# Side-chain edits in a nanobody against a pentapeptide repeat protein

Target, a pentapeptide repeat protein from Chroococcidiopsis cubana (possibly one domain of it): MDLKNFYFHTANLSNADFRGTNLSNANLFGANLVNTNLSNANLSNSLLCFVKWGNTNLNGAIVKGARFDDDYWLSETQRRDLIERGAIFIVHDESKSYHTAEDCQ

Starting binder, a nanobody (VHH): QVQLVESGGGLVQAGGSLRLSCAASGITFSISTFGWYRQAPGKERELVAGIRPSGGTRYYADSVKGRFTISRDNAKNTVYLQMNSLKPEDTAVYYCAAWDPRDPDDDYWGQGTQVTVSS

Backbone model:
């Protein structure tokens, strides 16, 4: 499935089974991933800012180069695990007046 | 019990400004993500701007970058959309939406406020 160019709330992927799915370089900006199974999925270099997280299974997922915003998380343990697996957490730059999907690249 | 009430819409000339307000109640404002959406007749609803709980991370659609500013006031439980340099193509019903991570299956929506930009 190609999730490129998905925007907040318009891509309802809640409760979906994406186990082992290739989502590399997908634009998941603003997606609803509540109760979504992404175990062993390839999320490399995907855009995951403004995502709705909740009971989302990322076990074994490839997240190298995947970009997440740094403002909201389920837990520090989950955040640390994703960073160790190569995820990039985007820190807000206060000198900019706005953020976009391109800023999460 | 969750209520999002938009205000500040109206008729404005191209090049003008409007400030929309979204007053929230019944929600845990401090941990909720808010968005402004708009829907023009015959078009799909689109996310225009978004703001995370801290107010530090914000989103803007390409069509409004540099013209619109989203902000939040935690003391008033209110989210704002400052709309400058308005164009006729900004004409739409604008909706405030909220996502509370403690109720992750539901989004909450306001009733909408009409913005009409005349040439």
């Amino acid at each position: 499935m190609d999730l490129k160019n998905f925007y907040f709330h318009t891509a309802n992927l809640s409760n979906a089974d994406f186990r082992g799915t290739n989502l590399s370089n997908a634009n998941l900006f603003g997606a609803n991933l509540v109760n979504t199974n992404l175990s062993n999925a390839n999320l490399s270099n995907s855009l995951l800012c403004f995502v709705k997280w909740g009971n989302t299974n990322l076990n074994g997922a490839i997240v190298k180069g995947a970009r997440f915003d740094d403002d909201y998380w389920l837990s520090e343990t989950q955040r640390r695990d994703l960073i160790e697996r190569g995820a990039i957490f985007i820190v807000h730059d206060e000198s900019k007046s706005y953020h976009t999907a391109e800023d999460c690249q | 019990q969750v209520q999002l009430v938009e205000s500040g819409g109206g008729l404005v000339q191209a090049g003008g400004s409007l400030r929309l307000s979204c007053a929230a109640s019944g929600i845990t404002f401090s941990i909720s993500t808010f968005g402004w959406y708009r829907q023009a007749p015959g078009k799909e609803r689109e996310l225009v701007a978004g703001i995370r709980p801290s107010g530090g991370t914000r989103y803007y659609a390409d069509s409004v970058k540099g013209r619109f500013t989203i902000s939040r006031d935690n003391a008033k439980n209110t989210v704002y959309l400052q709309m400058n340099s308005l164009k006729p193509e900004d004409t739409a019903v604008y909706y405030c939406a909220a996502w509370d991570p403690r109720d992750p299956d539901d989004d909450y929506w306001g009733q909408g406020t009409q913005v009409t930009v005349s040439s």

The site lies in target loops. It combines aromatic side chains (F29, F50, Y72, W73), an acidic run (D69 to D71), a patch around V34 and K52, and a stretch near the C-terminus (S97 to E102). The starting binder meets it with all three complementarity-determining regions (CDRs) and part of the framework.

The structures and binding effects described here, however plausible, are computed predictions and have not been measured. Residues are numbered sequentially along each chain, without an antibody numbering scheme. Every edit is in the binder, and each mutant is built on and compared with the baseline, the best design up to that point.

## CDR1 and CDR2 around target F50

G50Y puts a large ring on a CDR2 glycine that only grazes target F50. Following this edit, the binder is predicted to bind far more weakly. No reliable arrangement of the complex emerges, so there are no new contacts to inspect. Glycine probably leaves room for the target's ring that tyrosine would fill. The starting design remains the baseline.

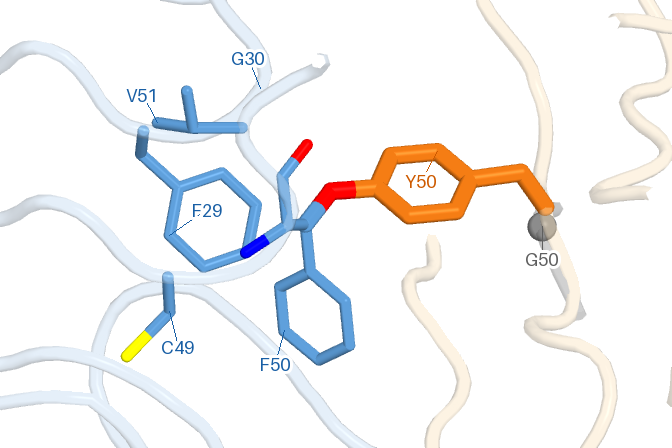
G50Y near target F29, C49 and F50, with the old side chain in gray, the new one in orange and target residues in blue. Each close-up shows one of several predicted models, with close polar atoms joined by dashes; the description keeps to bonds found in a majority of the models.

T33F replaces a CDR1 threonine that rests against target F50. When introduced into this binder, it severely impairs predicted binding and is set aside. The mutant cannot be placed on the target with confidence. Two phenyl rings can pack well together, but only given space, and this position may have room for little more than threonine.

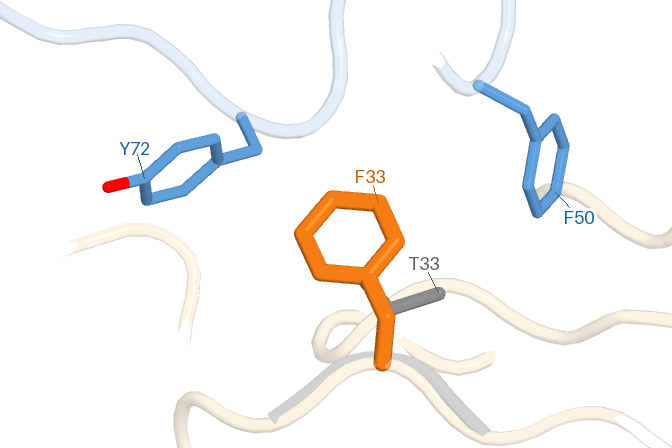
T33F laid onto the earlier design's pose, beside target F50 and Y72.

T33Y exchanges the same threonine, with its contact to target F50, for a ring bearing a hydroxyl. Judged against the baseline, this mutant's modelled hold is far looser. Its position on the target is again uncertain. Restoring a hydroxyl does not compensate for the ring, which suggests that bulk is the shared problem, and binder T33 stays.

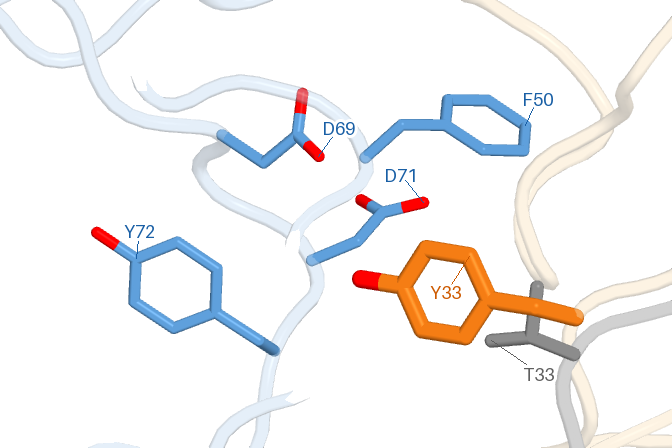
T33Y with target F50, D69, D71 and Y72.

R52E reverses the charge of a CDR2 arginine that lies against target F50, D71 and Y72, hydrogen-bonds to the backbone of target V51 and forms a salt bridge with target D69. With R52E in place, the target is predicted to be engaged far worse than by the baseline. No dependable binding mode is found. Glutamate cannot donate the hydrogen bond and is probably repelled by the target's aspartates, so the edit is dropped.

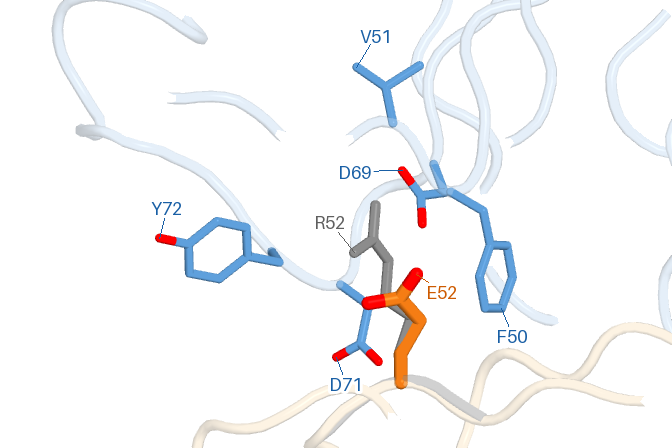
R52E laid onto the earlier design's pose, among target F50, V51, D69, D71 and Y72.

## The CDR2 turn and the adjoining strand

P53S replaces a CDR2 proline that has only marginal contact with target D71. Following this edit, the binder is expected to bind about as strongly as before. The serine hydrogen-bonds to target D71 and meets target Y72, and the binder shifts so that its T33 and W99 reach target W73. In exchange, binder G56 and R58 lose backbone hydrogen bonds to target H92 and H99, and binder Y60 stops packing against target Y98. Gains and losses appear to cancel, and the baseline is unchanged.

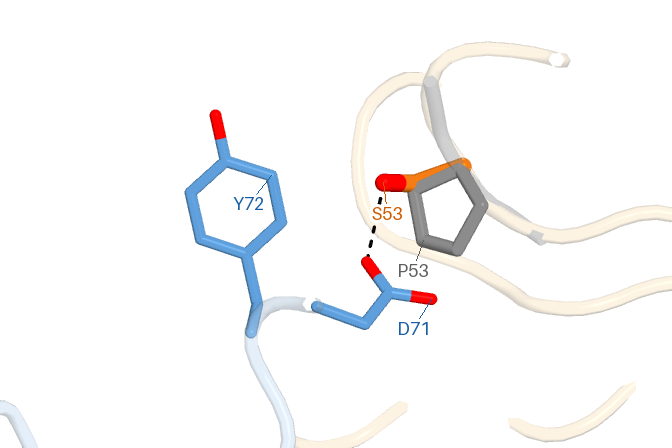
P53S with target D71 and Y72, the old binder laid onto the new pose.

R58Y alters a CDR2 arginine whose backbone hydrogen-bonds to that of target H99. In this binder, the edit impairs computed binding and is not kept. The tyrosine lies against target S97 in place of that bond, while target Y72 trades its contact with binder P101 for one with binder P53. A rigid ring may suit this edge of the interface less well than a flexible side chain.

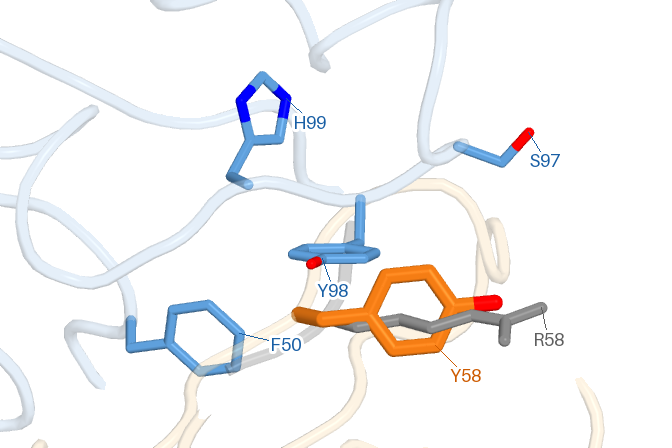
R58Y with target F50, S97, Y98 and H99.

R58N puts a small, neutral amide at the same position, where arginine pairs through its backbone with target H99. Against the baseline, the predicted hold is neither appreciably firmer nor looser, and arginine stays. The asparagine only brushes target Q105, the binder shifts, and binder K65 stops packing against target T100. Target Y72 changes partners as it does with R58Y. Since both mutants make that trade and lose the backbone bond, neither change readily explains the cost of tyrosine.

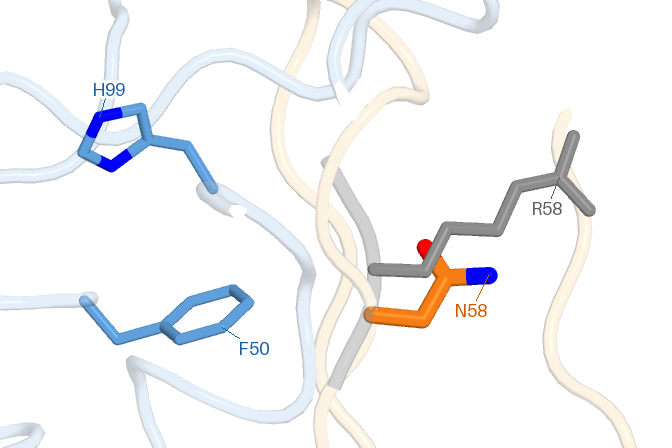
R58N with target F50 and H99.

Y59D substitutes a short acid for the CDR2 tyrosine that sits against target F29 and F50. With it in place, modelled engagement is far worse than for the baseline, which is retained. The complex has no well-defined geometry. Aspartate probably leaves both target rings poorly covered and brings a charge to a nonpolar surface.

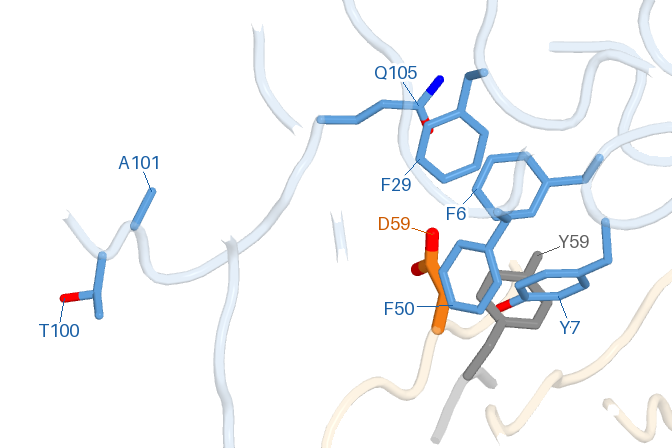
Y59D with nearby target residues, including F29, F50, T100 and A101.

Y59R offers target F29 and F50 a long, positive side chain instead of the same tyrosine. Following this edit, predicted binding is much weaker, and tyrosine is kept. Here too, the binder has no trustworthy placement. Although arginine can stack on aromatic rings, the losses with both charges suggest that this patch prefers a broad, neutral partner.

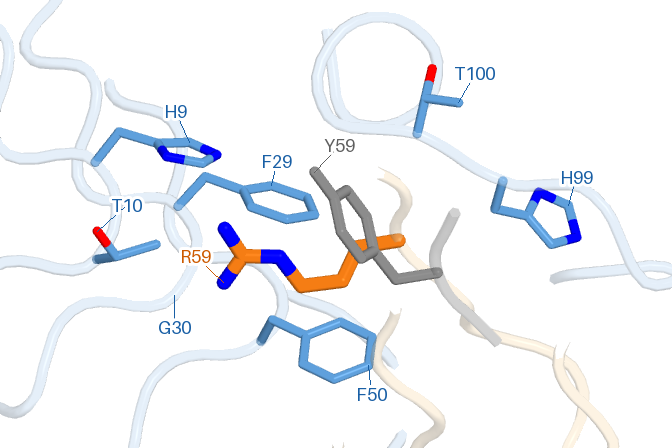
Y59R with nearby target residues, including T10, F29, F50 and H99.

## CDR2 opposite the target's acidic run

S54A removes the hydroxyl from a CDR2 serine that hydrogen-bonds to target D71 through both side chain and backbone. When introduced into this binder, it improves predicted binding, and the mutant becomes the baseline. The alanine makes no persistent target contact. Binder G56 also loses its hydrogen bond to target H92, and binder K65 its salt bridge to target E102. These losses do not explain the gain. One possibility is that target D71 is freed to pair with binder R52, as it does in the new baseline.

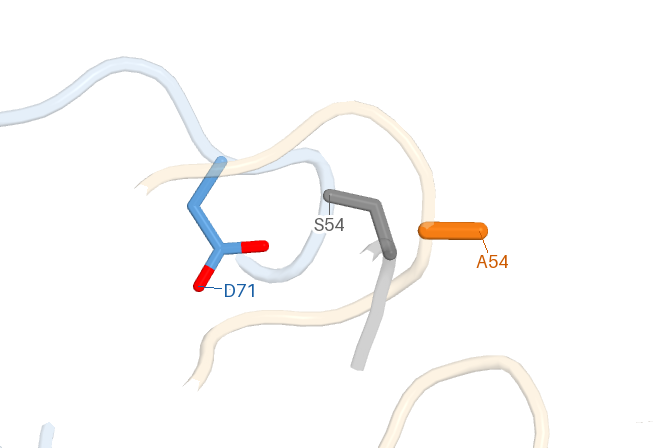
S54A beside target D71.

R52Q neutralizes that arginine, which now forms salt bridges with target D69 and D71, packs against target F50 and D71, and bonds to the backbone of target V51. Judged against the S54A baseline, the mutant's computed hold is far looser, and it is discarded. No convincing complex forms in the prediction. Glutamine can still donate hydrogen bonds, so the missing charge or shorter reach is the likely cause.

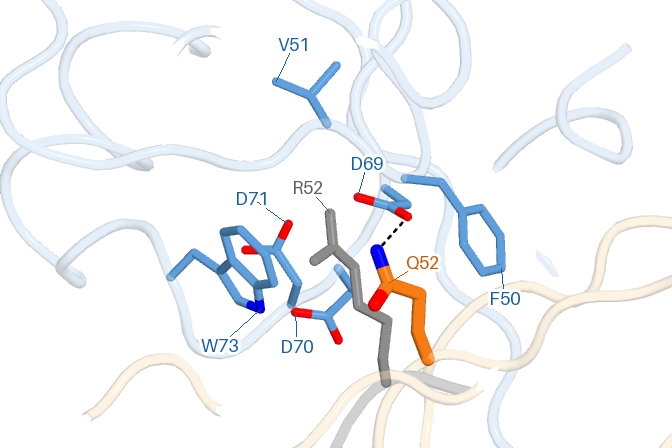
R52Q with target F50, V51, D69, D70, D71 and W73.

R52Y sets an aromatic ring where the arginine spans target F50, V51, D69 and D71. With this edit in place, the target is expected to be engaged much less well, so the baseline stands. The binder's orientation is unresolved. Tyrosine could in principle pack against target F50, but it supplies no positive charge for the aspartates and may fit the space poorly.

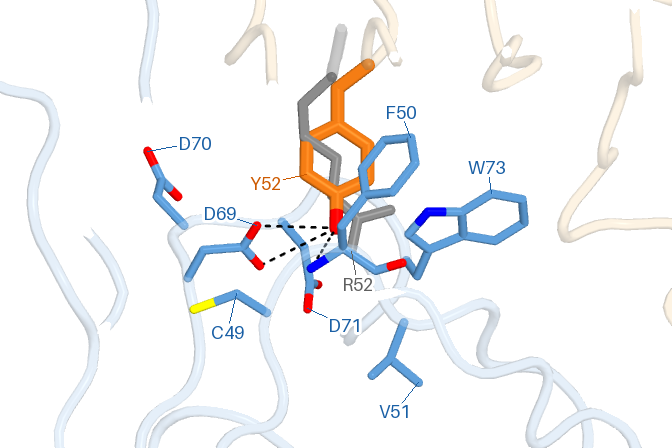
R52Y with nearby target residues, including F50, V51, D69 and D71.

R52S shortens the same salt-bridging arginine to a small polar residue. Following the edit, the binder is predicted to bind far more weakly, and arginine is again retained. This mutant also lacks a credible docked position. Serine is unlikely to clash, so crowding alone cannot account for the results here. The four replacements together point to a need for arginine's combination of charge, length and hydrogen-bond donors.

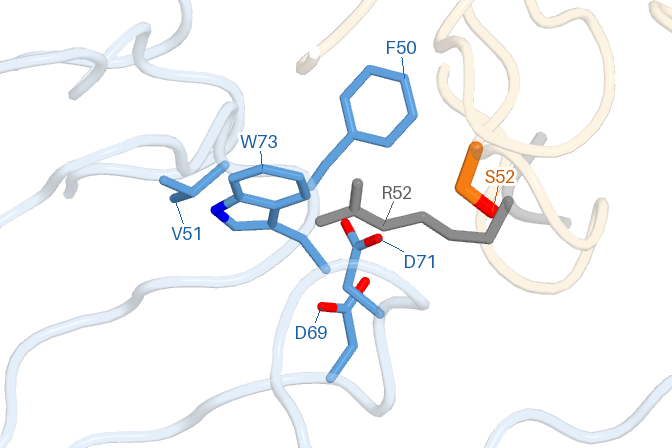
R52S with target F50, V51, D69, D71 and W73.

## CDR3 and the CDR2 positions flanking binder R52

D105Y replaces a CDR3 aspartate that hydrogen-bonds to target N35 in the baseline. Introducing it impairs modelled binding, and it is not carried forward. The tyrosine lies against target V34 instead, and binder T57 gains contact with target F50. Meanwhile, binder L47 leaves target F50, and binder Y59 loses both its packing with target C49 and its hydrogen bond to target D69. The new packing probably fails to repay the lost polar contacts and the disturbance around binder Y59.

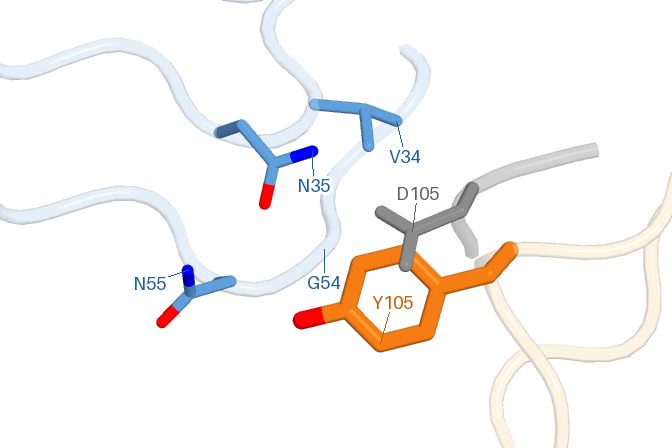
D105Y with target V34, N35, G54 and N55.

P53E puts an acid in place of the CDR2 proline, which has no lasting target contact in this baseline. The mutant's predicted hold is looser by comparison, and proline stays. The glutamate sits close to the like charge of target D70. Binder T57 gains contacts with target F50 and D69, while binder L47 and Y59 suffer the same losses as with D105Y. Because serine is tolerated here, albeit in the starting design, repulsion is a likelier cause than the loss of proline.

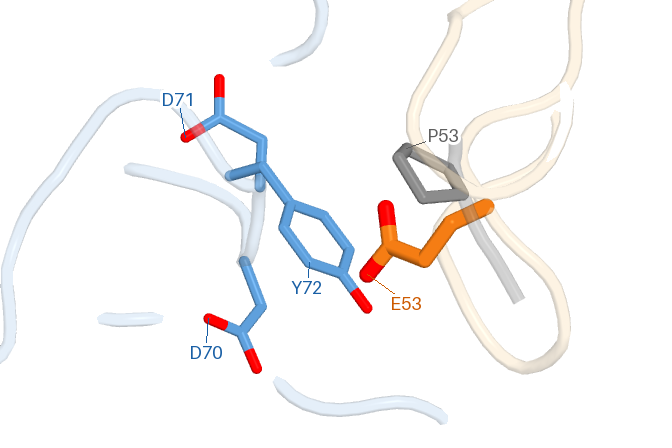
P53E with target D70, D71 and Y72.

P104Y enlarges a CDR3 proline that rests on target V34 and G54. With it in place, the target is predicted to be engaged better than by the baseline, and P104Y joins S54A in the new baseline. The tyrosine keeps both contacts and extends to target N55, while binder R52 adds packing against target D69. The larger ring probably helps by covering more of this patch without giving up what proline touched.

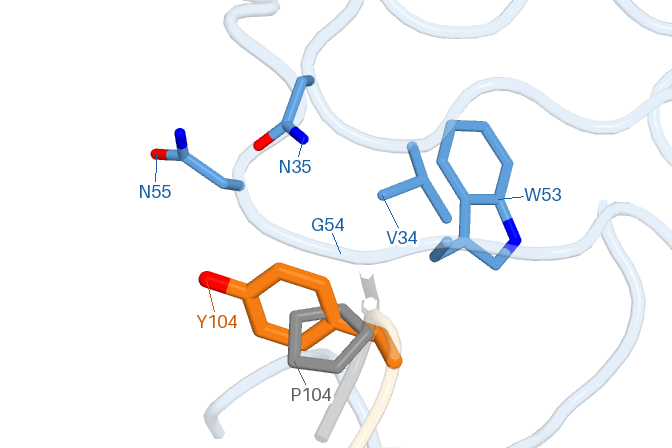
P104Y with target V34, N35, W53, G54 and N55.

I51W introduces a bulky indole at a CDR2 isoleucine that scarcely reaches target F50. Following this edit, the binder is predicted to bind more strongly, and the edit is kept. The tryptophan makes equally little contact, but binder A54 now packs against target D70, D71 and Y72. The effect is therefore probably indirect: the larger side chain may reshape or support CDR2 so that its turn settles against the target.

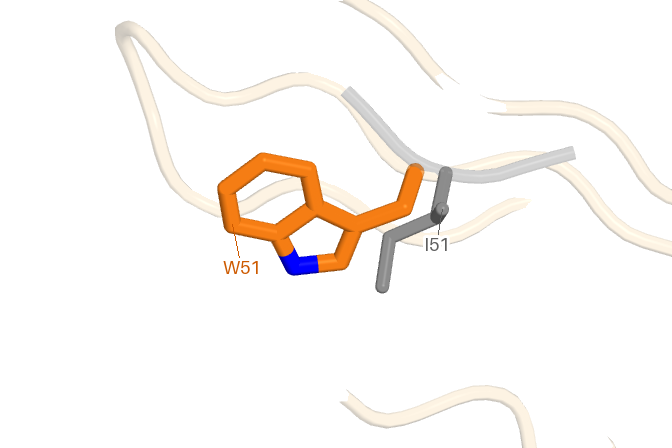
I51W, with no target residue close enough to be drawn.

## The assembled interface

The best design overall carries I51W, S54A and P104Y. It is predicted to bind far better than the starting design, and its interface is modelled with confidence.

Final binder: QVQLVESGGGLVQAGGSLRLSCAASGITFSISTFGWYRQAPGKERELVAGWRPAGGTRYYADSVKGRFTISRDNAKNTVYLQMNSLKPEDTAVYYCAAWDPRDYDDDYWGQGTQVTVSS

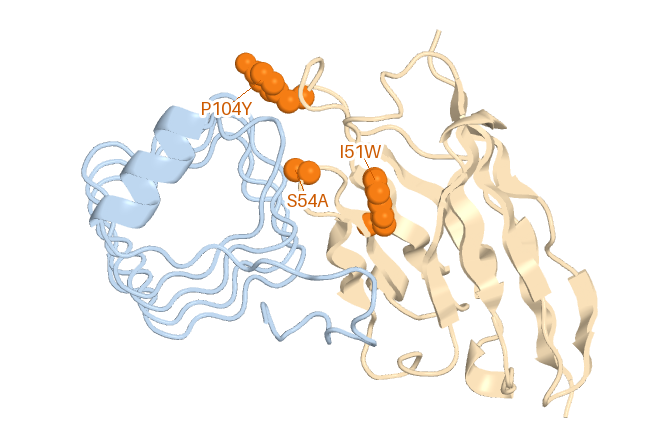
The whole final complex, with the target in pale blue, the binder in pale orange and the side chains that differ from the start as orange spheres.

## What this target asks of a binder

The predictions favor an interface centered on target F50 and the neighboring aspartates. Binder position 52 calls for arginine, which reaches target F50, the V51 backbone, D69 and D71 at once. Binder position 59 does best with tyrosine, which covers target F29, C49 and F50 and hydrogen-bonds to target D69. Beside these anchors, the small binder residues T33 and G50 appear to leave the room that target F50 needs.

Around this core, the predictions favor alanine at binder position 54, tryptophan at 51 as probable support for the loop, and tyrosine at 104 across target V34, G54 and N55. Binder D105 is best left as a polar partner for target N35. Binder W99 and D107 meet target K52, and framework Y60 pairs with the backbone of the target's C-terminal stretch, although no mutant tests their contributions.

The edits predicted to cost most are replacement of binder R52, charges at 59 and aromatic rings at 33 or 50. Smaller penalties follow tyrosine at binder positions 58 or 105 and an acid at 53, beside target D70. Added bulk thus appears useful only where it extends or supports the existing fit while leaving the central contacts intact.